Variants of a minibinder against ribosomal RNA large subunit methyltransferase H

The target was ribosomal RNA large subunit methyltransferase H: MLNISHYKIIAIGKIRKKWIQEGIEMYLKRLPGLEVKEIKDSTQLKEEHTIKEIISKNEFLVTLNENGQSFTSKQLATKLLNSHNQNITFVIGGASGLTSSLNNLASWQLSLSPLTFPHEIARLLLIEQLYRAKTITQGGPYHKE

The starting minibinder was: GPDWEIVFRLLIQLLALLDNPLKASIDELKDIAARARAVDPETGDQFLGIALQLEEMQRRARQ

Co-folded model of the target and the binder:
Amino acid sequence: MLNISHYKIIAIGKIRKKWIQEGIEMYLKRLPGLEVKEIKDSTQLKEEHTIKEIISKNEFLVTLNENGQSFTSKQLATKLLNSHNQNITFVIGGASGLTSSLNNLASWQLSLSPLTFPHEIARLLLIEQLYRAKTITQGGPYHKE
Amino acid sequence: GPDWEIVFRLLIQLLALLDNPLKASIDELKDIAARARAVDPETGDQFLGIALQLEEMQRRARQ
């Protein structure tokens, strides 16, 4: 089982599209305990500074990077199960992406797709993939193949 | 405003196709994008952009 209440998402920027906000809210209701912290978009360096003030040394840091390691939904669920003892913090960059310095601090760099998504869609995708991983590990009907 | 349930369901269909991007049907992705565009043009253009990126990725993987 996944420890969703031990997960946190740090995301740069605002969600502007109503349908994306509605989708995120729908999935968050199904992920009780998942914390999402939104940081105001700024320069990459200022964003990095703010993120570093928020994260702690006890957190297993995962940055989203299209050049990171990619997984199928089943592989991601397995990876998360193998890390179930960790407090996991996911970081999603804004329009300019994350700095190399921040990516190099990550325990792993996660690619949700080799494709570049706008940051609003990337946030929805991460949250959906966490819900999908939860249902895979619990045997729910949501994931189909 | 657009019917957000329709766009949300189209996003879910798109995500299901992207679960295996090298095998995803580009025609289905473009259809999803066109249907999204009918409801919200900016979102439809974003979905089309994703479909085109995937099409290029699949082309390069076959060389």
């Amino acid at each position: 089982m996944l420890n969703i209440s031990h997960y946190k998402i740090i995301a740069i920027g605002k969600i502007r599209k109503k349908w994306i906000q509605e989708g995120i809210e729908m999935y968050l209701k199904r992920l009780p305990g998942l914390e999402v912290k939104e940081i105001k978009d700024s320069t990459q360096l200022k964003e990095e500074h703010t993120i570093k003030e928020i994260i702690s040394k006890n957190e297993f840091l995962v940055t989203l990077n299209e050049n990171g390691q990619s997984f199928t939904s089943k592989q991601l669920a397995t990876k998360l199960l193998n890390s179930h003892n960790q407090n996991i913090t996911f970081v999603i960059g804004g329009a300019s992406g994350l700095t190399s310095s921040l990516n190099n601090l990550a325990s792993w760099q996660l690619s949700l797709s080799p494709l570049t998504f706008p940051h609003e869609i990337a946030r929805l995708l991460l949250i959906e993939q966490l819900y999908r991983a939860k249902t895979i590990t619990q045997g729910g009907p949501y994931h189909k193949e | 405003g657009p019917d957000w349930e329709i766009v949300f369901r189209l996003l879910i269909q798109l995500l299901a196709l992207l679960d295996n991007p090298l095998k995803a049907s580009i025609d289905e992705l473009k259809d999803i994008a066109a249907r999204a565009r009918a409801v919200d043009p900016e979102t439809g253009d974003q979905f089309l952009g994703i479909a085109l990126q995937l099409e290029e990725m699949q082309r390069r993987a076959r060389q």

Every structure and binding outcome described here was predicted by computation, and none was measured.

The first mutant, Asp19Glu in the binder's first helix, was predicted to bind about as well as the start. Neither acid made a lasting contact with the target, so the extra methylene apparently had nothing to offer. The starting sequence remained the working design.

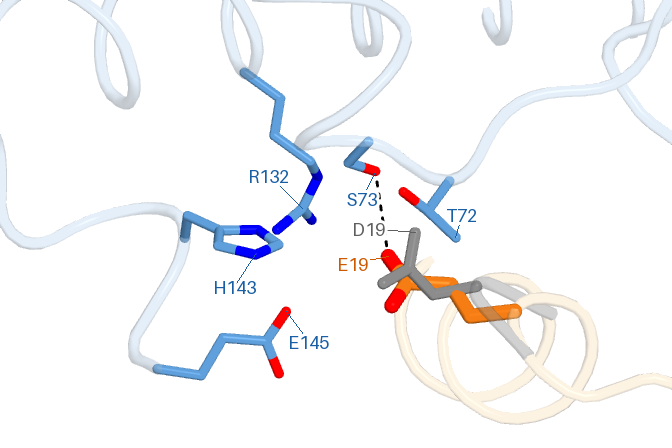
Asp19Glu, with the old side chain in gray, the new one in orange, and target residues including Arg132, His143 and Glu145 in blue. Dashes in these pictures mark polar contacts in a single prediction; a bond that most other predictions lack is treated as absent in the text.

Met57Phe, in the third helix, also left predicted binding essentially unchanged. The ring lay against target Pro114 as the methionine had, and binder Pro21 gained a contact with the same proline. Either hydrophobic side chain seemed adequate, and Met57 stayed.

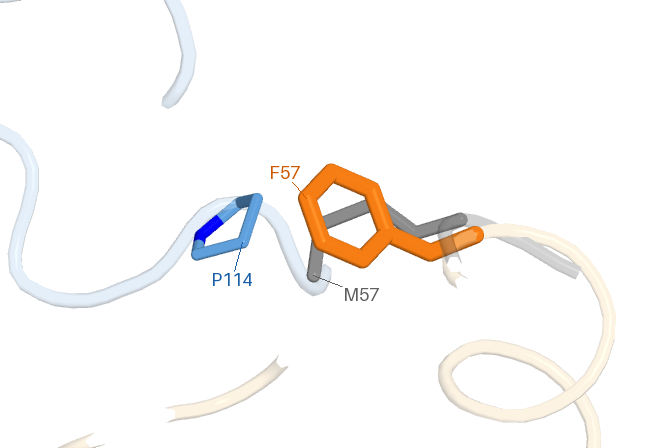
Met57Phe beside target Pro114.

Thr43Ser, in the third helix, was predicted to destabilize the complex. Threonine had both hydrogen-bonded to target Trp19 and rested against it, whereas the mutant could not be placed reliably. Serine keeps the hydroxyl, which suggested that the missing methyl group mattered for packing or for orienting that bond.

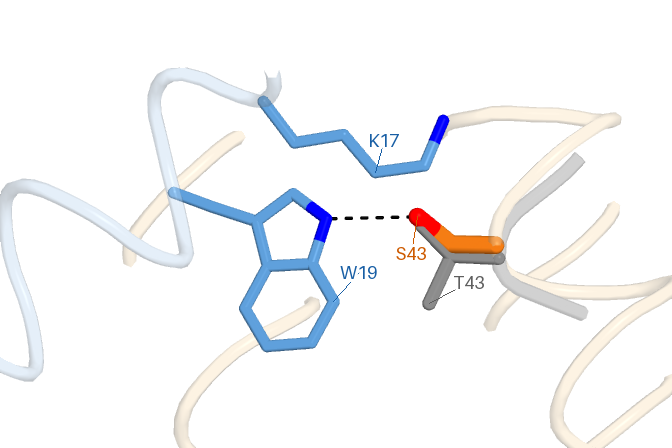
Thr43Ser with target Lys17 and Trp19.

One turn along, Gln46Ile made no appreciable difference to predicted binding and was not kept. Both side chains leaned on target Pro118, a contact that apparently did not need the amide.

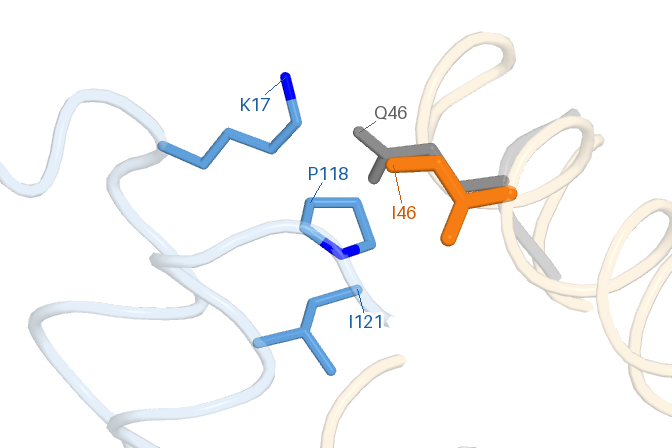
Gln46Ile with target Lys17, Pro118 and Ile121.

The next mutant combined Trp4Asp in the first helix with Leu54Ala in the third, and was predicted to bind far more tightly. Trp4 had lain against target Trp19 and Glu22; aspartate kept the Trp19 contact but brought a like charge close to Glu22. Leu54 had only grazed target Leu115, while alanine settled against it. Elsewhere, binder Pro21 met target Pro114, binder Asp40 formed a salt bridge with target Lys17, and binder Gln53 packed against target Thr116. Removing bulk may have let the binder seat more closely, though neither mutation could be credited alone. Both entered the working design.

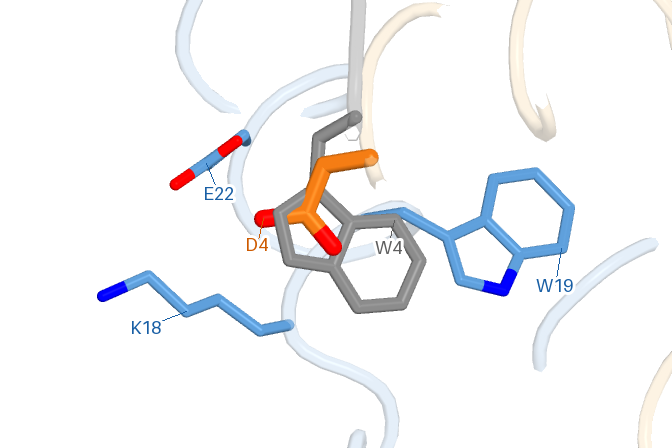
Trp4Asp with target Lys18, Trp19 and Glu22.

Pro21Met, in the loop after the first helix, was predicted to bind much worse. The proline had nestled against target Pro114 and Leu115, and with methionine no dependable binding arrangement emerged. The rigid ring may have held the loop in a shape that a flexible side chain could not maintain.

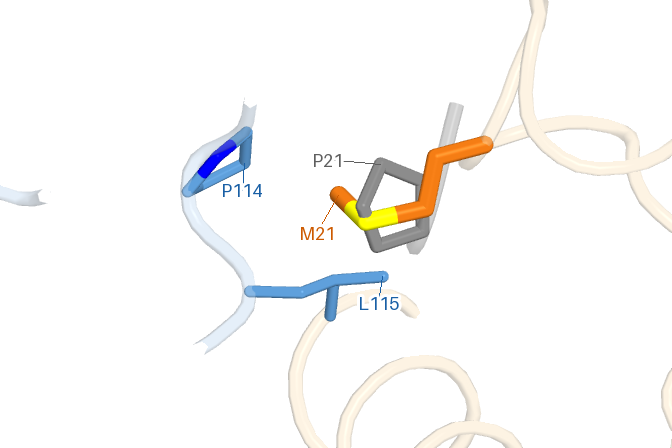
Pro21Met with target Pro114 and Leu115.

In the first helix, Ile12Gln was predicted to stabilize the complex and was carried forward. Isoleucine had made no persistent target contact; glutamine just brushed target Tyr27, and binder Asp4 gained a contact with target Lys18. These small changes did not clearly explain the improvement.

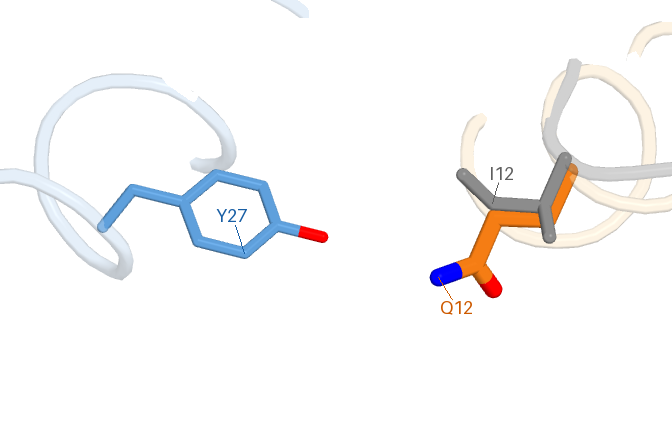
Ile12Gln near target Tyr27.

With Leu18Met in the first helix and Glu42Ser in the third, the design was predicted to bind far more weakly. Methionine preserved the leucine's contact with target Leu115. Glu42 had lain along target Lys17 and formed a salt bridge with it, while serine offered only a hydrogen bond. Losing the charge pair was a plausible cause, but the two mutations were not tested separately.

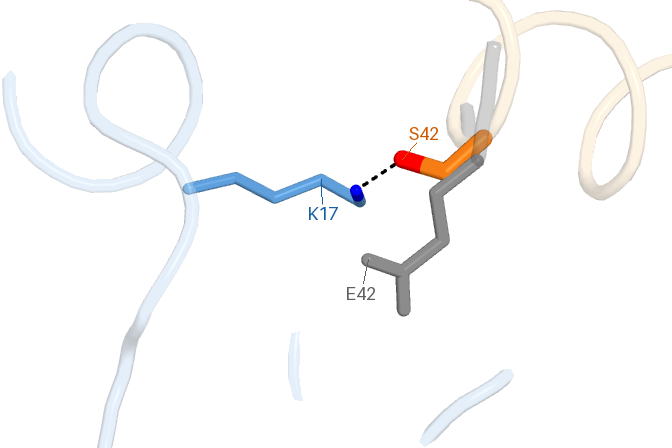
Glu42Ser beside target Lys17.

Thr43Leu was predicted to destabilize the complex severely. Leucine still touched target Trp19 but could not hydrogen-bond to it. Across in the first helix, binder Phe8 lost target Trp19 and Leu124, and binder Leu15 lost target Phe117, as though the larger side chain had disturbed the fit of the whole face.

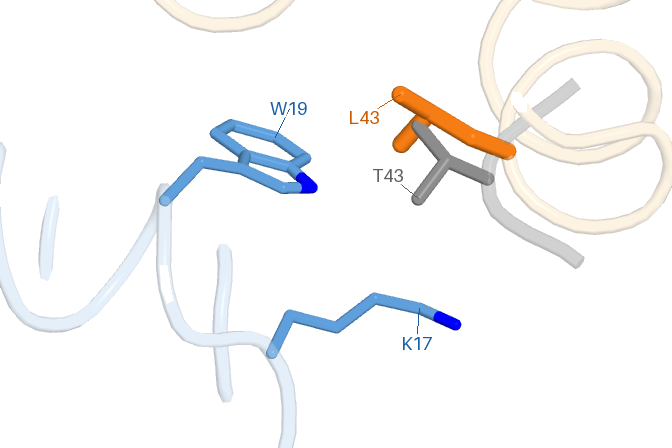
Thr43Leu with target Lys17 and Trp19.

Thr43Phe was likewise predicted to bind far worse than the working design. The ring met target Trp19 without the hydrogen bond, and packing was lost between binder Asp4 and target Lys18 and between binder Glu42 and target Lys17. More hydrophobic surface seemed a poor exchange for a compact polar contact.

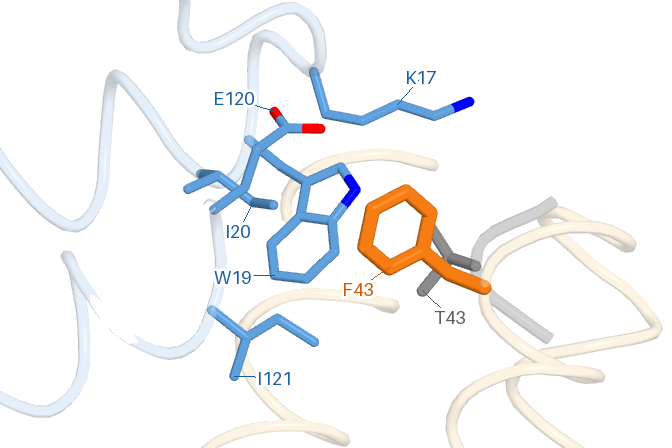
Thr43Phe among target Lys17, Trp19, Ile20, Glu120 and Ile121.

At the neighboring position, Glu42Pro was predicted to bind much more weakly. Proline made no lasting contact where glutamate had paired with target Lys17, and binder Asp40 lost its salt bridge to that lysine too. Besides removing a charge, proline may have altered the backbone near the beginning of the third helix.

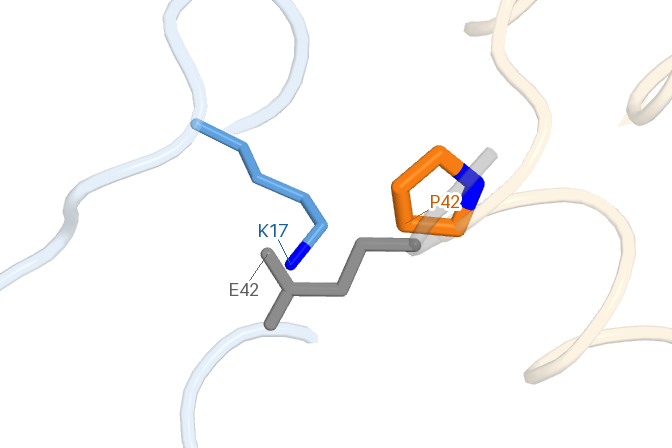
Glu42Pro beside target Lys17.

Thr43Gln was predicted to destabilize the complex greatly. The threonine's hold on target Trp19 gave way to a model too uncertain for contacts to be read. Glutamine can form hydrogen bonds, so polarity alone seemed insufficient. Taken with serine, leucine and phenylalanine, this pointed to a need for both the hydroxyl and the short, branched shape of threonine.

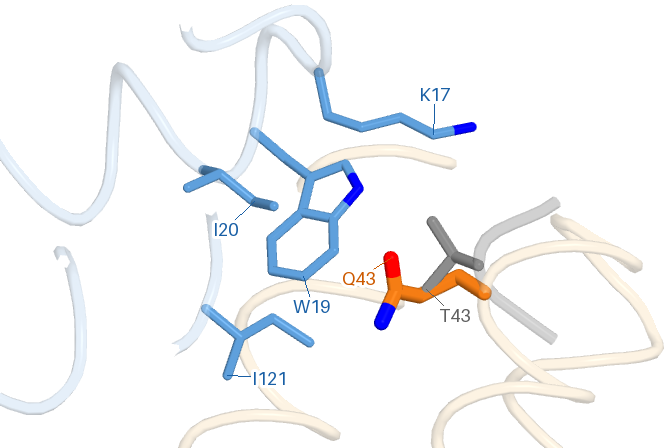
Thr43Gln among target Lys17, Trp19, Ile20 and Ile121.

Further along the third helix, Ala54Ile was predicted to bind far worse. Alanine made only glancing contact with target Leu115 in the working design, and the mutant had no reliable placement on the target. A branched side chain may have been too bulky here, consistent with the earlier gain when leucine was replaced alongside Trp4.

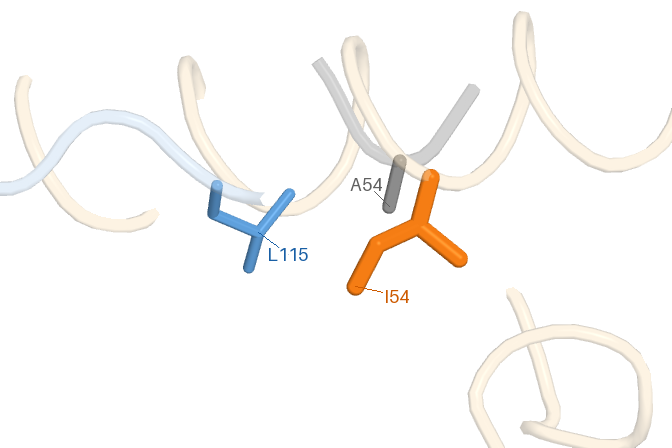
Ala54Ile near target Leu115.

Leu11Tyr, in the middle of the first helix, was predicted to bind much more tightly and joined the working design. Leucine had contacted target Trp19 and Leu124. Tyrosine kept both, reached target Ile121 and hydrogen-bonded to target Glu128, while the backbone of binder Gly1 gained a hydrogen bond to target Glu22. The ring probably filled this hydrophobic patch more completely while presenting its hydroxyl to a polar partner.

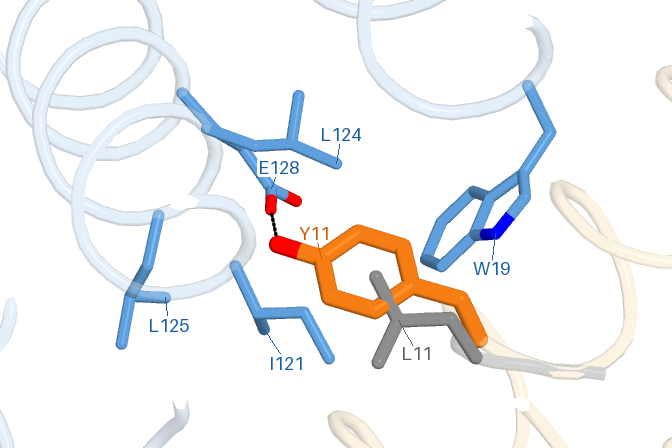
Leu11Tyr among target Trp19, Ile121, Leu124, Leu125 and Glu128.

Asp4Ile was predicted neither to stabilize nor to destabilize the complex appreciably, so Asp4 stayed. Isoleucine retained the packing against target Lys18, Trp19 and Glu22 and removed the like-charge pairing with Glu22. However, it gave up the aspartate's hydrogen bond to the Trp19 backbone, and binder Gly1 and Asp40 lost their links to target Glu22 and Lys17, respectively. Gains and losses may have cancelled.

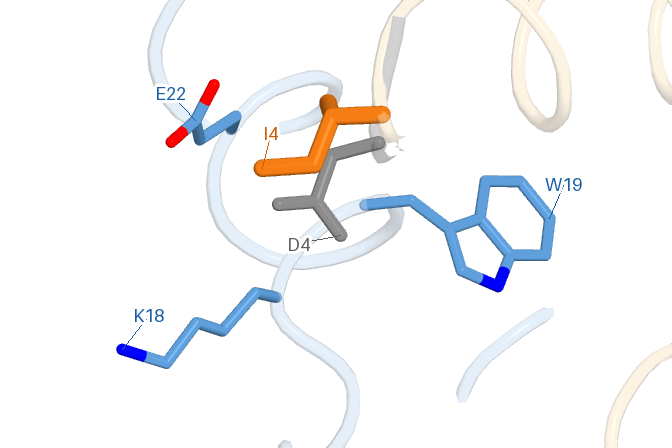
Asp4Ile with target Lys18, Trp19 and Glu22.

Tyr11His was predicted to bind about as tightly as the working design. Histidine exchanged the tyrosine's partners for packing and a hydrogen bond with target Tyr27, and the binder shifted. Binder Leu10 and Leu14 now reached target Trp19, and Leu14 also met target Phe117, while binder Gly1 and Asp4 lost their hydrogen bonds and Asp4 left target Lys18. This looked like an alternative fit of similar quality, and Tyr11 was retained.

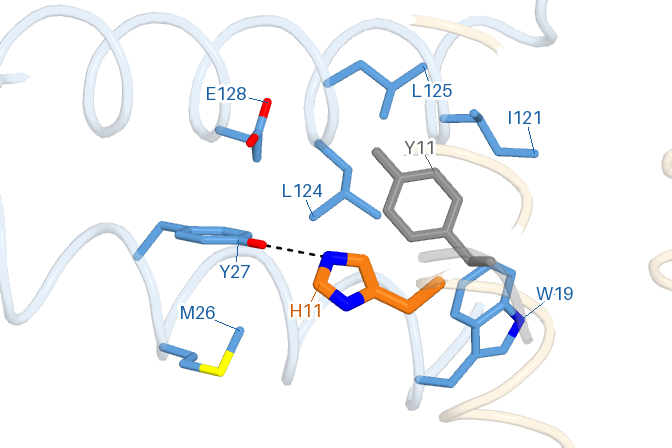
Tyr11His among target residues including Trp19, Tyr27, Leu124 and Glu128.

Asp4Asn and Gln12Lys, together in the first helix, left predicted binding about the same and were not adopted. Asparagine kept the aspartate's packing and hydrogen-bonded to target Glu22, with no like charge to oppose it. Where Gln12 had only skimmed target Tyr27 and Tyr142, lysine hydrogen-bonded to both and formed a salt bridge with target Glu128. Binder Tyr11 lost its own bond to Glu128, however, and binder Asp40 lost its bridge to target Lys17, so the new interactions may simply have replaced old ones.

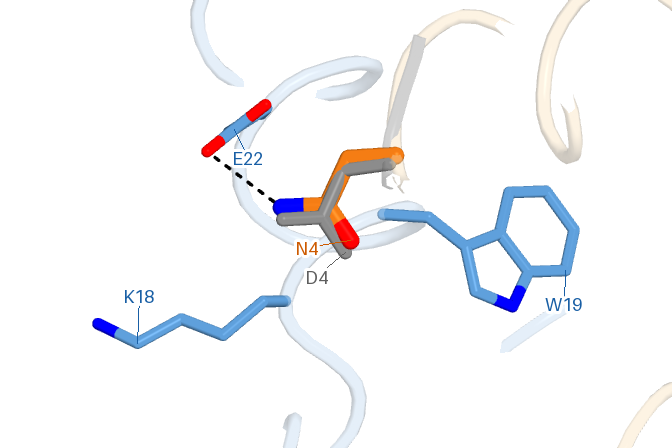
Asp4Asn with target Lys18, Trp19 and Glu22.

The best design overall carried Trp4Asp, Leu11Tyr, Ile12Gln and Leu54Ala. It was predicted to bind far better than the start, with a confidently modelled interface.

Its sequence was: GPDDEIVFRLYQQLLALLDNPLKASIDELKDIAARARAVDPETGDQFLGIALQAEEMQRRARQ

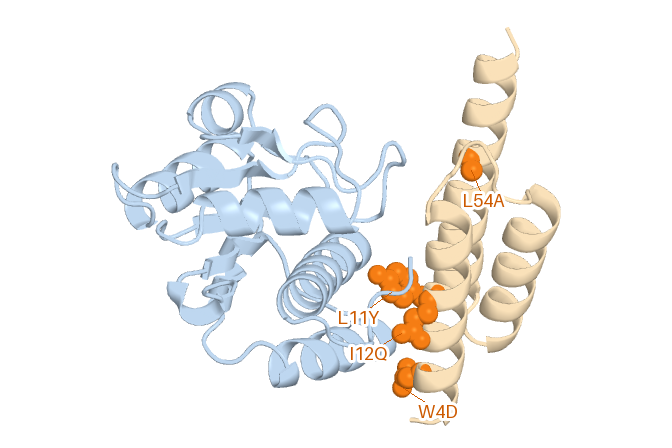
The whole final complex, with the target in pale blue, the binder in pale orange, and side chains that differ from the start as orange spheres.

The predictions favored a binder that surrounds target Trp19 with hydrophobic and aromatic side chains, here Val7, Phe8, Tyr11 and Phe47, and hydrogen-bonds to it through Thr43. At binder position 11, tyrosine was much preferred to leucine, and histidine did similarly well in a shifted fit. Acids at binder positions 40 and 42 suited target Lys17. Binder Leu15, Leu18, Pro21, Gln46, Ile50, Gln53 and Met57 covered the target loop from Pro114 to Pro118, mostly through nonpolar contact. The models also favored a small residue at binder position 54 and glutamine over isoleucine at 12.

Binder positions 19, 46 and 57 tolerated the substitutions tried, and position 4 accepted isoleucine in place of aspartate. The changes to avoid, according to the predictions, were replacing Thr43 with anything smaller or larger, giving up the loop proline at 21, removing the acid at 42, and adding branched bulk at 54.